Mutations at the interface of a nanobody designed against a MIP18 family-like protein

The starting design is a 118-residue nanobody (VHH), modelled lying across an exposed loop and a neighbouring helix of its target, a MIP18 family-like domain-containing protein from Bacteroidales. All structures and binding outcomes described here come from computer prediction, and none has been measured.

Target sequence: MTQEEKTKIEEKIVDVLKTVYDPEIPVNIYDLGMIYKIDVDDKGNLDMDMTFTAPSCPAADFILEDVRTKVESVEGVKSANINLVFEPAWDQSMMSEEARVELGFE

Starting nanobody sequence: QVQLQESGGGLVQAGGSLRLSCAASGYTDSAYFEGWYRQAPGKEREFVAAILWDGITFYADSVKGRFTISRDNAKNTVYLQMNSLKPEDTAVYYCAAIVYGGGYEIYWGQGTQVTVSS

Predicted complex (target, then binder):
């Protein structure tokens, strides 16, 4: 797989992540800053690090299953490994500026 | 164009009940989810309850067992039944919907005041 092909796959992964929302902070999880790493290898294997806005998110299972389903649906993704990480701990500064404005933090 | 309008707020004594309604226009089928959020003076807006397109519901710990979110698809309306109200529930309540319209977008209502007197 070429670097150009990997970049296109990664862009599609970001697009589907922008369709997954956190019910507690109703912003898509990508703009919320919940995605720490997206790596696609030459064989189409996705290795992704993500977090939650709080350690005991009640919607955690829903968000994980929605993410897995959506990233695995991207053409060129053969498998997805989604790692839950809590270092660094999420905070509001990890949101995109657009998301902060939408929620009224500015 | 999507519009959300809350109603059903008001003044109620502690221990009482209210039902909030969020009437939606500009979409007729499934939002990705609808939810209720509240903001008390001097505090940040906080999550109250959400209902997903498939009917799964989530609640903040502070309202579990007292509040119930539901949806009437025929009326395109989401409800928040609030029982055993406490002064701490005093806030402006907002509904929100995540709706597809060329991408997923969030829409907010204008808010409805709920005041719980002791």
């Amino acid at each position: 797989m070429t670097q150009e092909e990997k970049t296109k796959i990664e862009e599609k992964i970001v697009d589907v992540l922008k369709t997954v929302y956190d019910p507690e902070i109703p912003v898509n999880i990508y703009d919320l800053g919940m995605i720490y790493k997206i790596d696609v290898d030459d064989k189409g294997n996705l290795d992704m690090d993500m977090t939650f806005t709080a350690p005991s998110c009640p919607a955690a299972d829903f968000i994980l299953e929605d993410v897995r389903t959506k990233v695995e649906s991207v053409e060129g993704v053969k498998s997805a490994n989604i790692n839950l990480v809590f270092e660094p701990a999420w905070d509001q500064s990890m949101m995109s500026e657009e998301a902060r404005v939408e929620l009224g933090f500015e | 164009q999507v519009q959300l309008q809350e109603s059903g707020g008001g003044l109620v004594q502690a221990g009482g009940s209210l039902r909030l309604s969020c009437a939606a226009s500009g979409y007729t089928d499934s939002a990705y989810f609808e939810g209720w959020y509240r903001q008390a003076p001097g505090k940040e807006r906080e999550f109250v309850a959400a209902i997903l397109w498939d009917g799964i519901t989530f609640y903040a710990d502070s309202v579990k067992g007292r509040f119930t979110i539901s949806r009437d698809n025929a009326k395109n309306t989401v409800y928040l039944q609030m029982n055993s109200l406490k002064p701490e529930d005093t806030a402006v309540y907002y509904c929100a919907a995540i709706v597809y319209g060329g991408g997923y977008e969030i829409y907010w209502g204008q808010g409805t005041q709920v005041t719980v007197s002791s």

Residues are numbered sequentially along each chain, not by an antibody scheme, and mutations are always in the binder. The target loop from Y21 to P26 is surrounded by binder residues Y32 and F33 of CDR1, I98, Y104 and I106 of CDR3, and Y37, F47 and W108 of the framework. The binder's CDR2 gathers L52, W53 and F58 around target F62, on the helix. Hydrogen bonds join binder Y32 to target D66, binder E44 to target Q92, binder Y37 to the backbone of target P23, and the backbone of binder Y104 to target Y21.

The first mutant combines Y32F and A50S. Besides bonding to target D66, Y32 rests against target Y21 and F62, while A50 in CDR2 only grazes target P23. The calculation strongly disfavors the pair. The mutant cannot be placed reliably on the target, so it has no new contacts to read. Either the missing tyrosine hydroxyl or a polar serine beside the proline could be responsible.

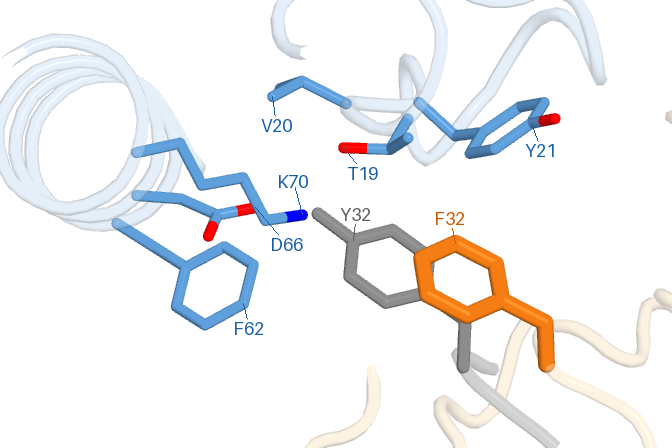
Y32F with target Y21, F62 and D66; in the close-ups the old side chain is gray, the new one orange and target residues blue. These views use one predicted model apiece and draw its polar contacts as dashes; the discussion ignores those that don't recur across predictions.

F33I and I106Q replace a ring that lies along target Y21, D22, P23 and P26, and an isoleucine that touches target P26 and E102. Computed binding falls far below that of the starting design, and no dependable complex emerges. Both mutations alter the nonpolar cover over target P26, which may be the cause.

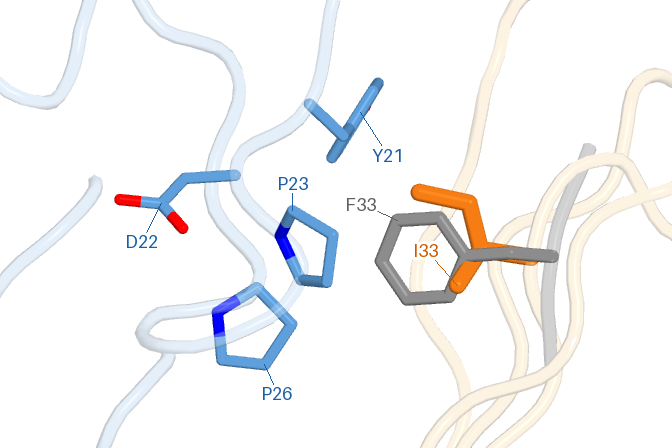
F33I, laid onto the starting design's pose, with target Y21, D22, P23 and P26.

Y32F is next paired with Y104L, changing the partner of target D66 together with a tyrosine that lies against target T19 and Y21. The result is a large predicted loss, with the binder's position uncertain. Leucine could in principle keep the backbone hydrogen bond, so the lost ring at 104 and the lost hydroxyl at 32 are the likelier causes.

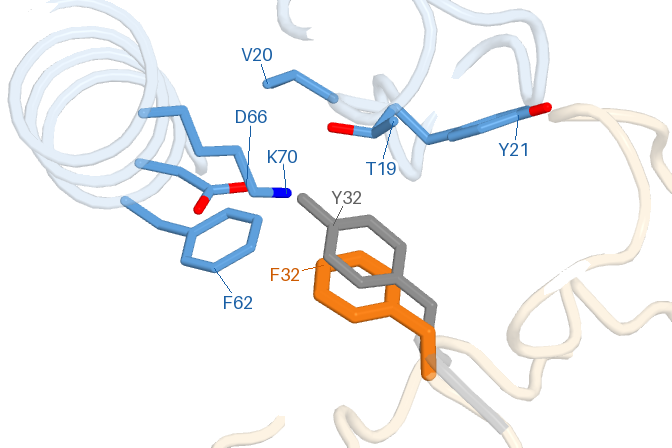
Y32F, superimposed on the starting design's pose, near target Y21, F62 and D66.

F33Y alone adds a hydroxyl to the ring that contacts target Y21, D22, P23 and P26. This mutant ranks lower than the starting design. Y33 keeps the other contacts but leaves target P26 and gains no hydrogen bond. Elsewhere, binder F58 reaches target P23, and binder Y104 loses its backbone bond to target Y21. In this setting, making room for the hydroxyl seems to shift the binder on the loop.

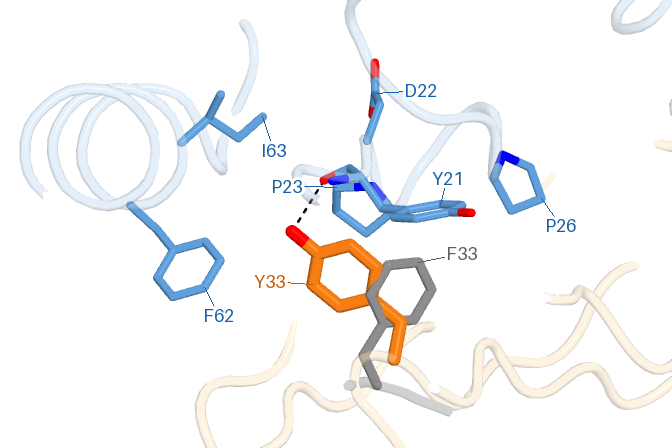
F33Y beside target Y21, D22, P23 and P26.

Another mutant joins Y32F, at the contact with target D66, to I106V, which shortens the side chain touching target P26 and E102. It ranks far lower, and the model finds no convincing way to dock it. Only a hydroxyl and a methyl group have been removed, suggesting that at least one of them matters a great deal.

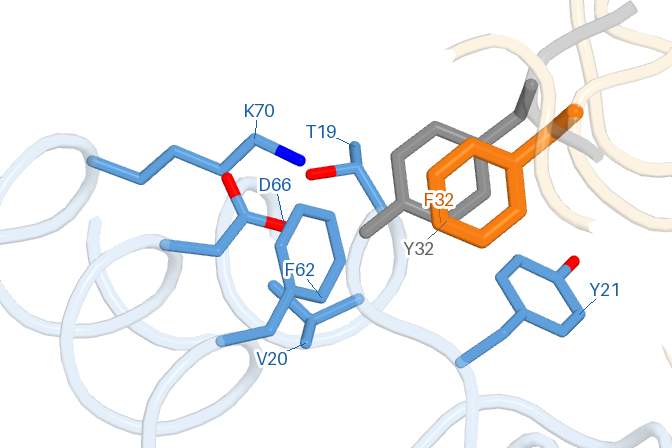
Y32F among target Y21, F62, D66 and K70.

Y32L and F33L exchange the adjacent CDR1 rings, which between them touch the target loop, F62 and D66, for leucines. Computed binding goes down sharply, leaving no trustworthy arrangement to inspect. Leucine is hydrophobic, but it offers neither a flat face nor a hydrogen bond donor, so hydrophobicity alone is probably insufficient here.

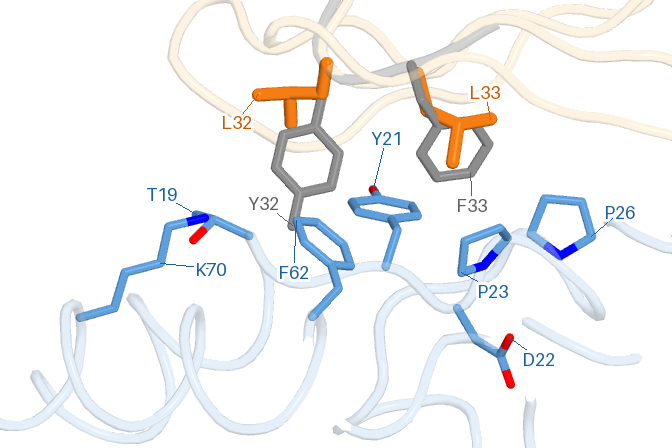
Y32L and F33L, laid onto the starting design's pose, with target Y21, D22, P23, P26 and F62.

In CDR3, Y104L alters the contact with target T19 and Y21, and I106K the contact with target P26 and E102. The predicted loss is large, and the binding geometry is unresolved. Although a lysine might pair with target E102, any such benefit is perhaps outweighed by placing a charge beside a proline or by removing the ring at 104.

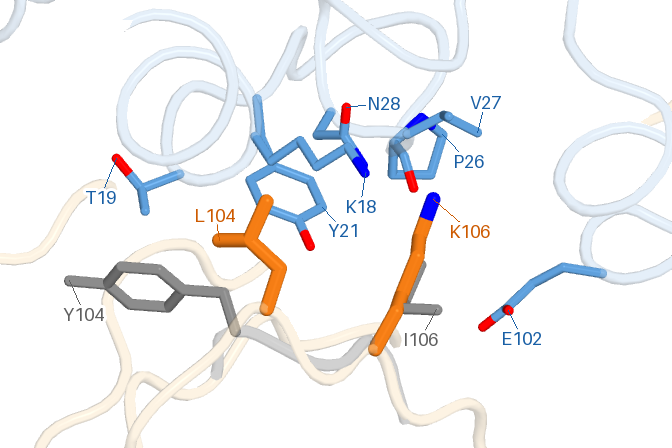
Y104L and I106K, overlaid on the starting design's pose, with target T19, Y21, P26 and E102.

I56N changes a CDR2 residue that has no persistent contact with the target. The ranking is essentially unchanged. The asparagine also stays clear of the target, as would be expected at a position facing solvent, and the starting design remains the best design so far.

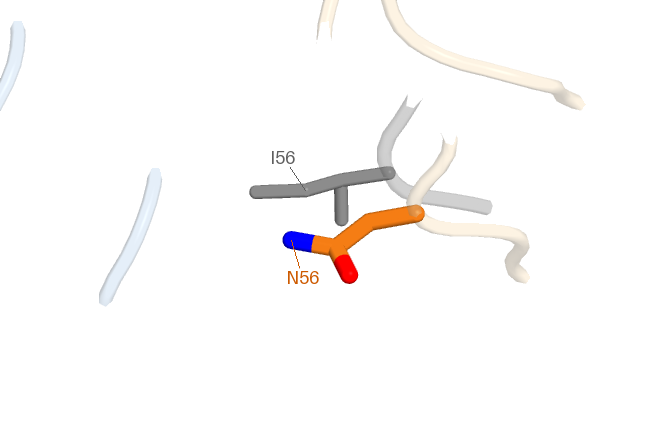
I56N, with no target residue near enough to be drawn.

Y32W enlarges the ring that meets target Y21, F62 and D66, while L52H puts a polar ring in place of a leucine touching target F62. This combination is heavily disfavored by the calculation and yields no reliable complex. Tryptophan may be unable to reproduce the tyrosine's hydrogen bond, and histidine may suit the nonpolar patch poorly.

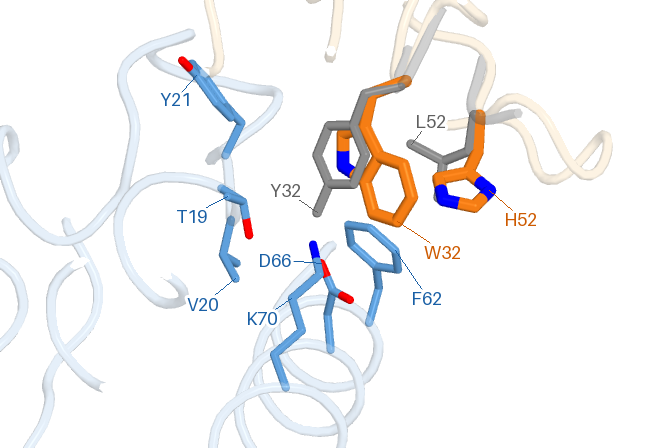
Y32W and L52H, laid onto the starting design's pose, near target Y21, F62 and D66.

L52F replaces the same leucine, next to target F62, with a nonpolar ring. Computed binding goes up, and this mutant becomes the best design so far. F52 touches both P23 and F62 of the target, while binder Y32 gains a contact with target V20 and binder I56 now meets target F62. The larger side chain appears to fill space between the target's loop and helix, seating its neighbours more closely.

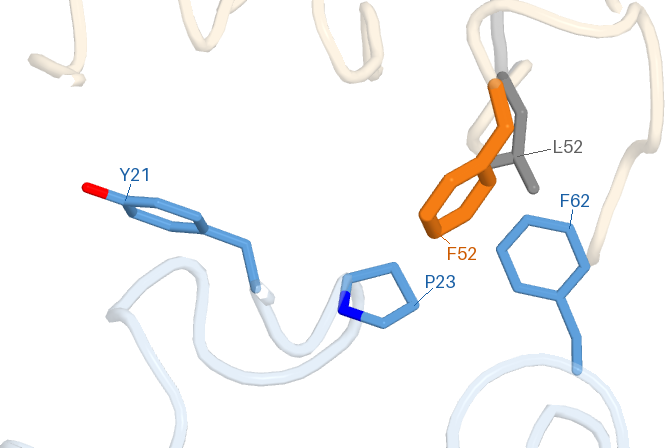
L52F with target Y21, P23 and F62.

With L52F carried forward, Y32F is tested alone. The tyrosine here contacts target V20 and Y21 and bonds to target D66. The mutant ranks far lower and has no well-defined placement. Because only the hydroxyl is removed, the result points to its hydrogen bond with the D66 carboxylate as an anchor. That loss could also be enough to explain the earlier mutants containing Y32F, which therefore say little about their second mutations.

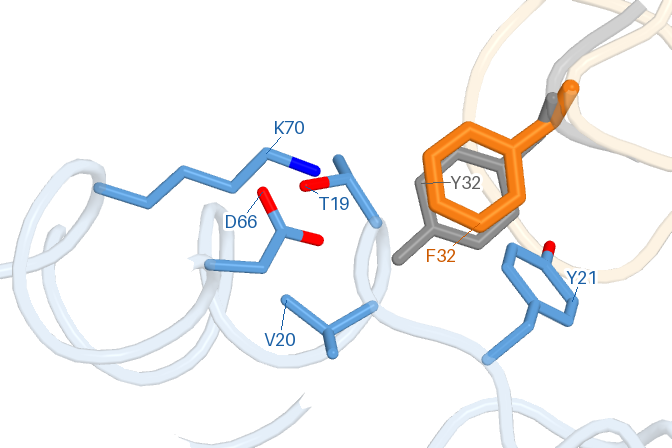
Y32F with target V20, Y21 and D66.

Y32N and Y104A shrink the two tyrosines that flank target Y21, one also bonded to target D66 and the other touching target T19. A large predicted loss follows, although this time the contacts can be read. N32 still touches target Y21 but bonds to the backbone of target T19 instead of D66. A104 makes only glancing contacts and lacks the backbone bond to target Y21, and binder F33 loses target D22. Asparagine is probably too short to stand in for tyrosine, and alanine too small to cover the loop.

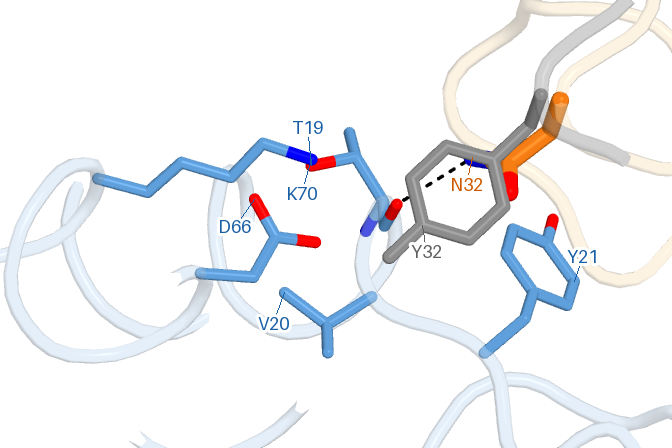
Y32N near target T19, Y21 and D66.

F33Y is then combined with I106T. The phenylalanine lies along target Y21, D22, P23 and P26, and the isoleucine against target P26 and E102. The calculation favors the pair, and both join L52F in the best design so far. Y33 keeps its loop contacts and bonds to the backbone of target D22. T106 gives up target E102 but stays against target P26 and bonds to its backbone. Binder Y32 also settles against target D66, and binder F52 reaches target I63. Both new hydroxyls thus find backbone partners, a plausible source of the gain. Since F33Y alone ranked lower in the starting design, its effect may depend on T106, F52 or both, or T106 may supply the benefit.

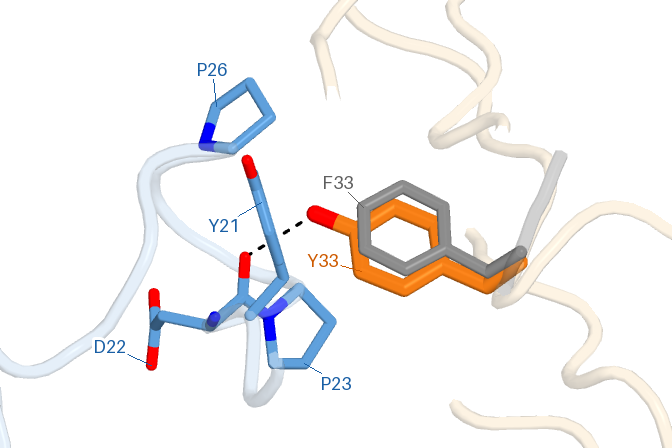
F33Y against target Y21, D22, P23 and P26.

F52W enlarges the ring that sits among target P23, F62 and I63. Computed binding drops steeply, and the model no longer settles on a complex. With phenylalanine favored over both leucine and tryptophan, this site seems to be a space of limited size that a single ring fills well.

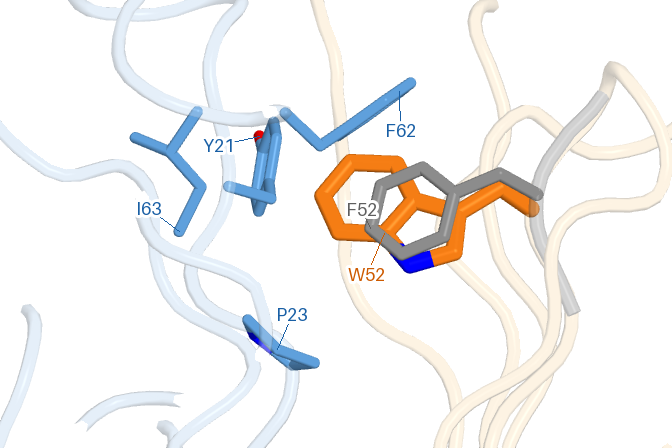
F52W with target Y21, P23, F62 and I63.

A50V and I56N change an alanine at the edge of contact with target P23 and an isoleucine that now touches target F62. Together they give a predicted gain, and both are carried forward. V50 makes full contact with target P23, and N56 remains against target F62. Valine filling a small gap beside the proline is a likely explanation. However, I56N was neutral only when position 56 lay away from the target, so it may contribute here.

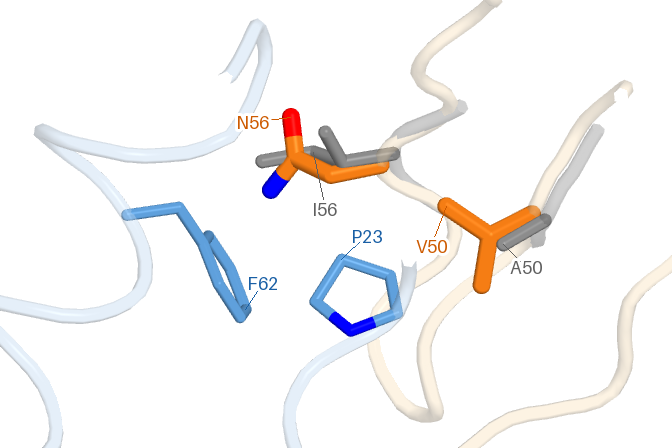
I56N and A50V with target P23 and F62.

Y32F and Y104F remove the hydroxyls from the tyrosine bonded to target D66 and the tyrosine lying on target T19 and Y21. The mutant ranks far below the best design so far, with no credible docked structure. Loss of the bond to target D66 could account for this, leaving open whether position 104 needs its hydroxyl.

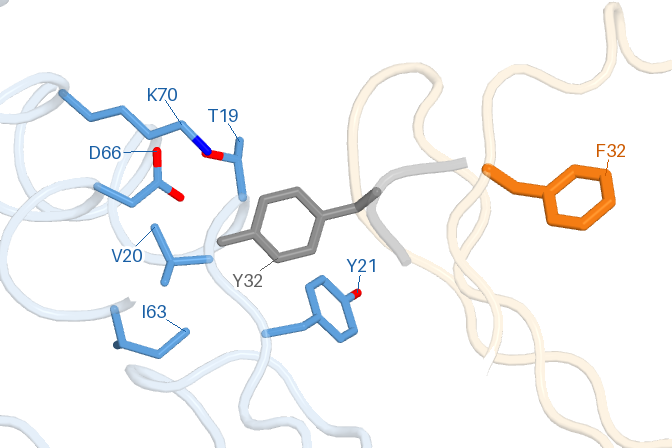
Y32F, laid onto the earlier design's pose, with target V20, Y21, I63 and D66.

F52M and F58Y alter two CDR2 rings, the first touching target P23, F62 and I63 and the second target P58, A59 and F62. Computed binding goes down, and neither mutation is kept. Y58 makes the same contacts as before, whereas M52 retains only target F62. Binder W53 comes onto target F62 as binder N56 leaves it. The flexible methionine probably fails to bridge loop and helix, though a cost from Y58 cannot be excluded.

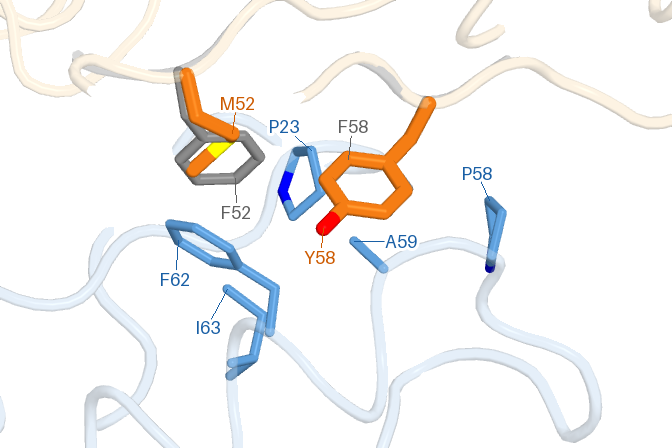
F58Y and F52M with target P23, P58, A59, F62 and I63.

The best design overall carries F33Y, A50V, L52F, I56N and I106T. It ranks far higher than the starting design, and its interface is predicted with confidence.

Final nanobody sequence: QVQLQESGGGLVQAGGSLRLSCAASGYTDSAYYEGWYRQAPGKEREFVAVIFWDGNTFYADSVKGRFTISRDNAKNTVYLQMNSLKPEDTAVYYCAAIVYGGGYETYWGQGTQVTVSS

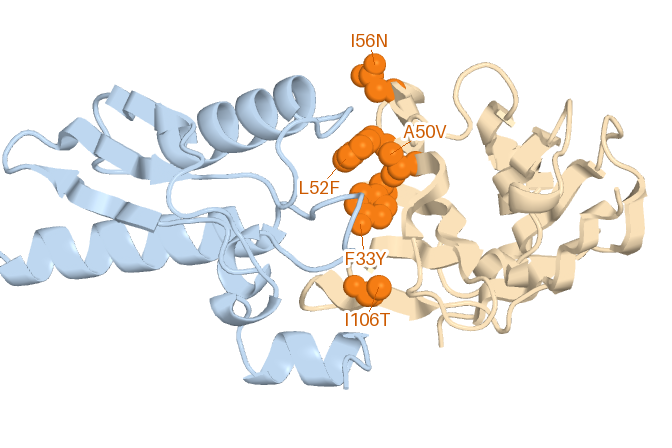
The whole final complex, with the target in pale blue, the binder in pale orange and the side chains that differ from the start as orange spheres.

Against this target, the predictions favor a binder that wraps the Y21 to P26 loop in aromatic side chains and supplies well-placed hydroxyls. The clearest preference is for tyrosine at binder position 32, which can lie on target V20 and Y21 while bonding to target D66. Tyrosine at 33 and threonine at 106 are favored as a pair alongside F52, and both bond to the loop's backbone. Binder Y104 covers target T19 and Y21 and is best retained, although it was never changed alone. Binder Y37, F47, I98 and W108 complete the modelled enclosure of the loop, but their preferences are untested.

Between target P23 and the helix bearing F62 and I63, the predictions favor nonpolar side chains of the proper size: phenylalanine at binder position 52, accompanied by valine at 50 and phenylalanine at 58, with asparagine accepted at 56. They disfavor removing the hydroxyl at 32 or enlarging position 52 to tryptophan, as well as the tested combinations that trade the rings at 32, 33, 52 or 104 for smaller or more flexible side chains.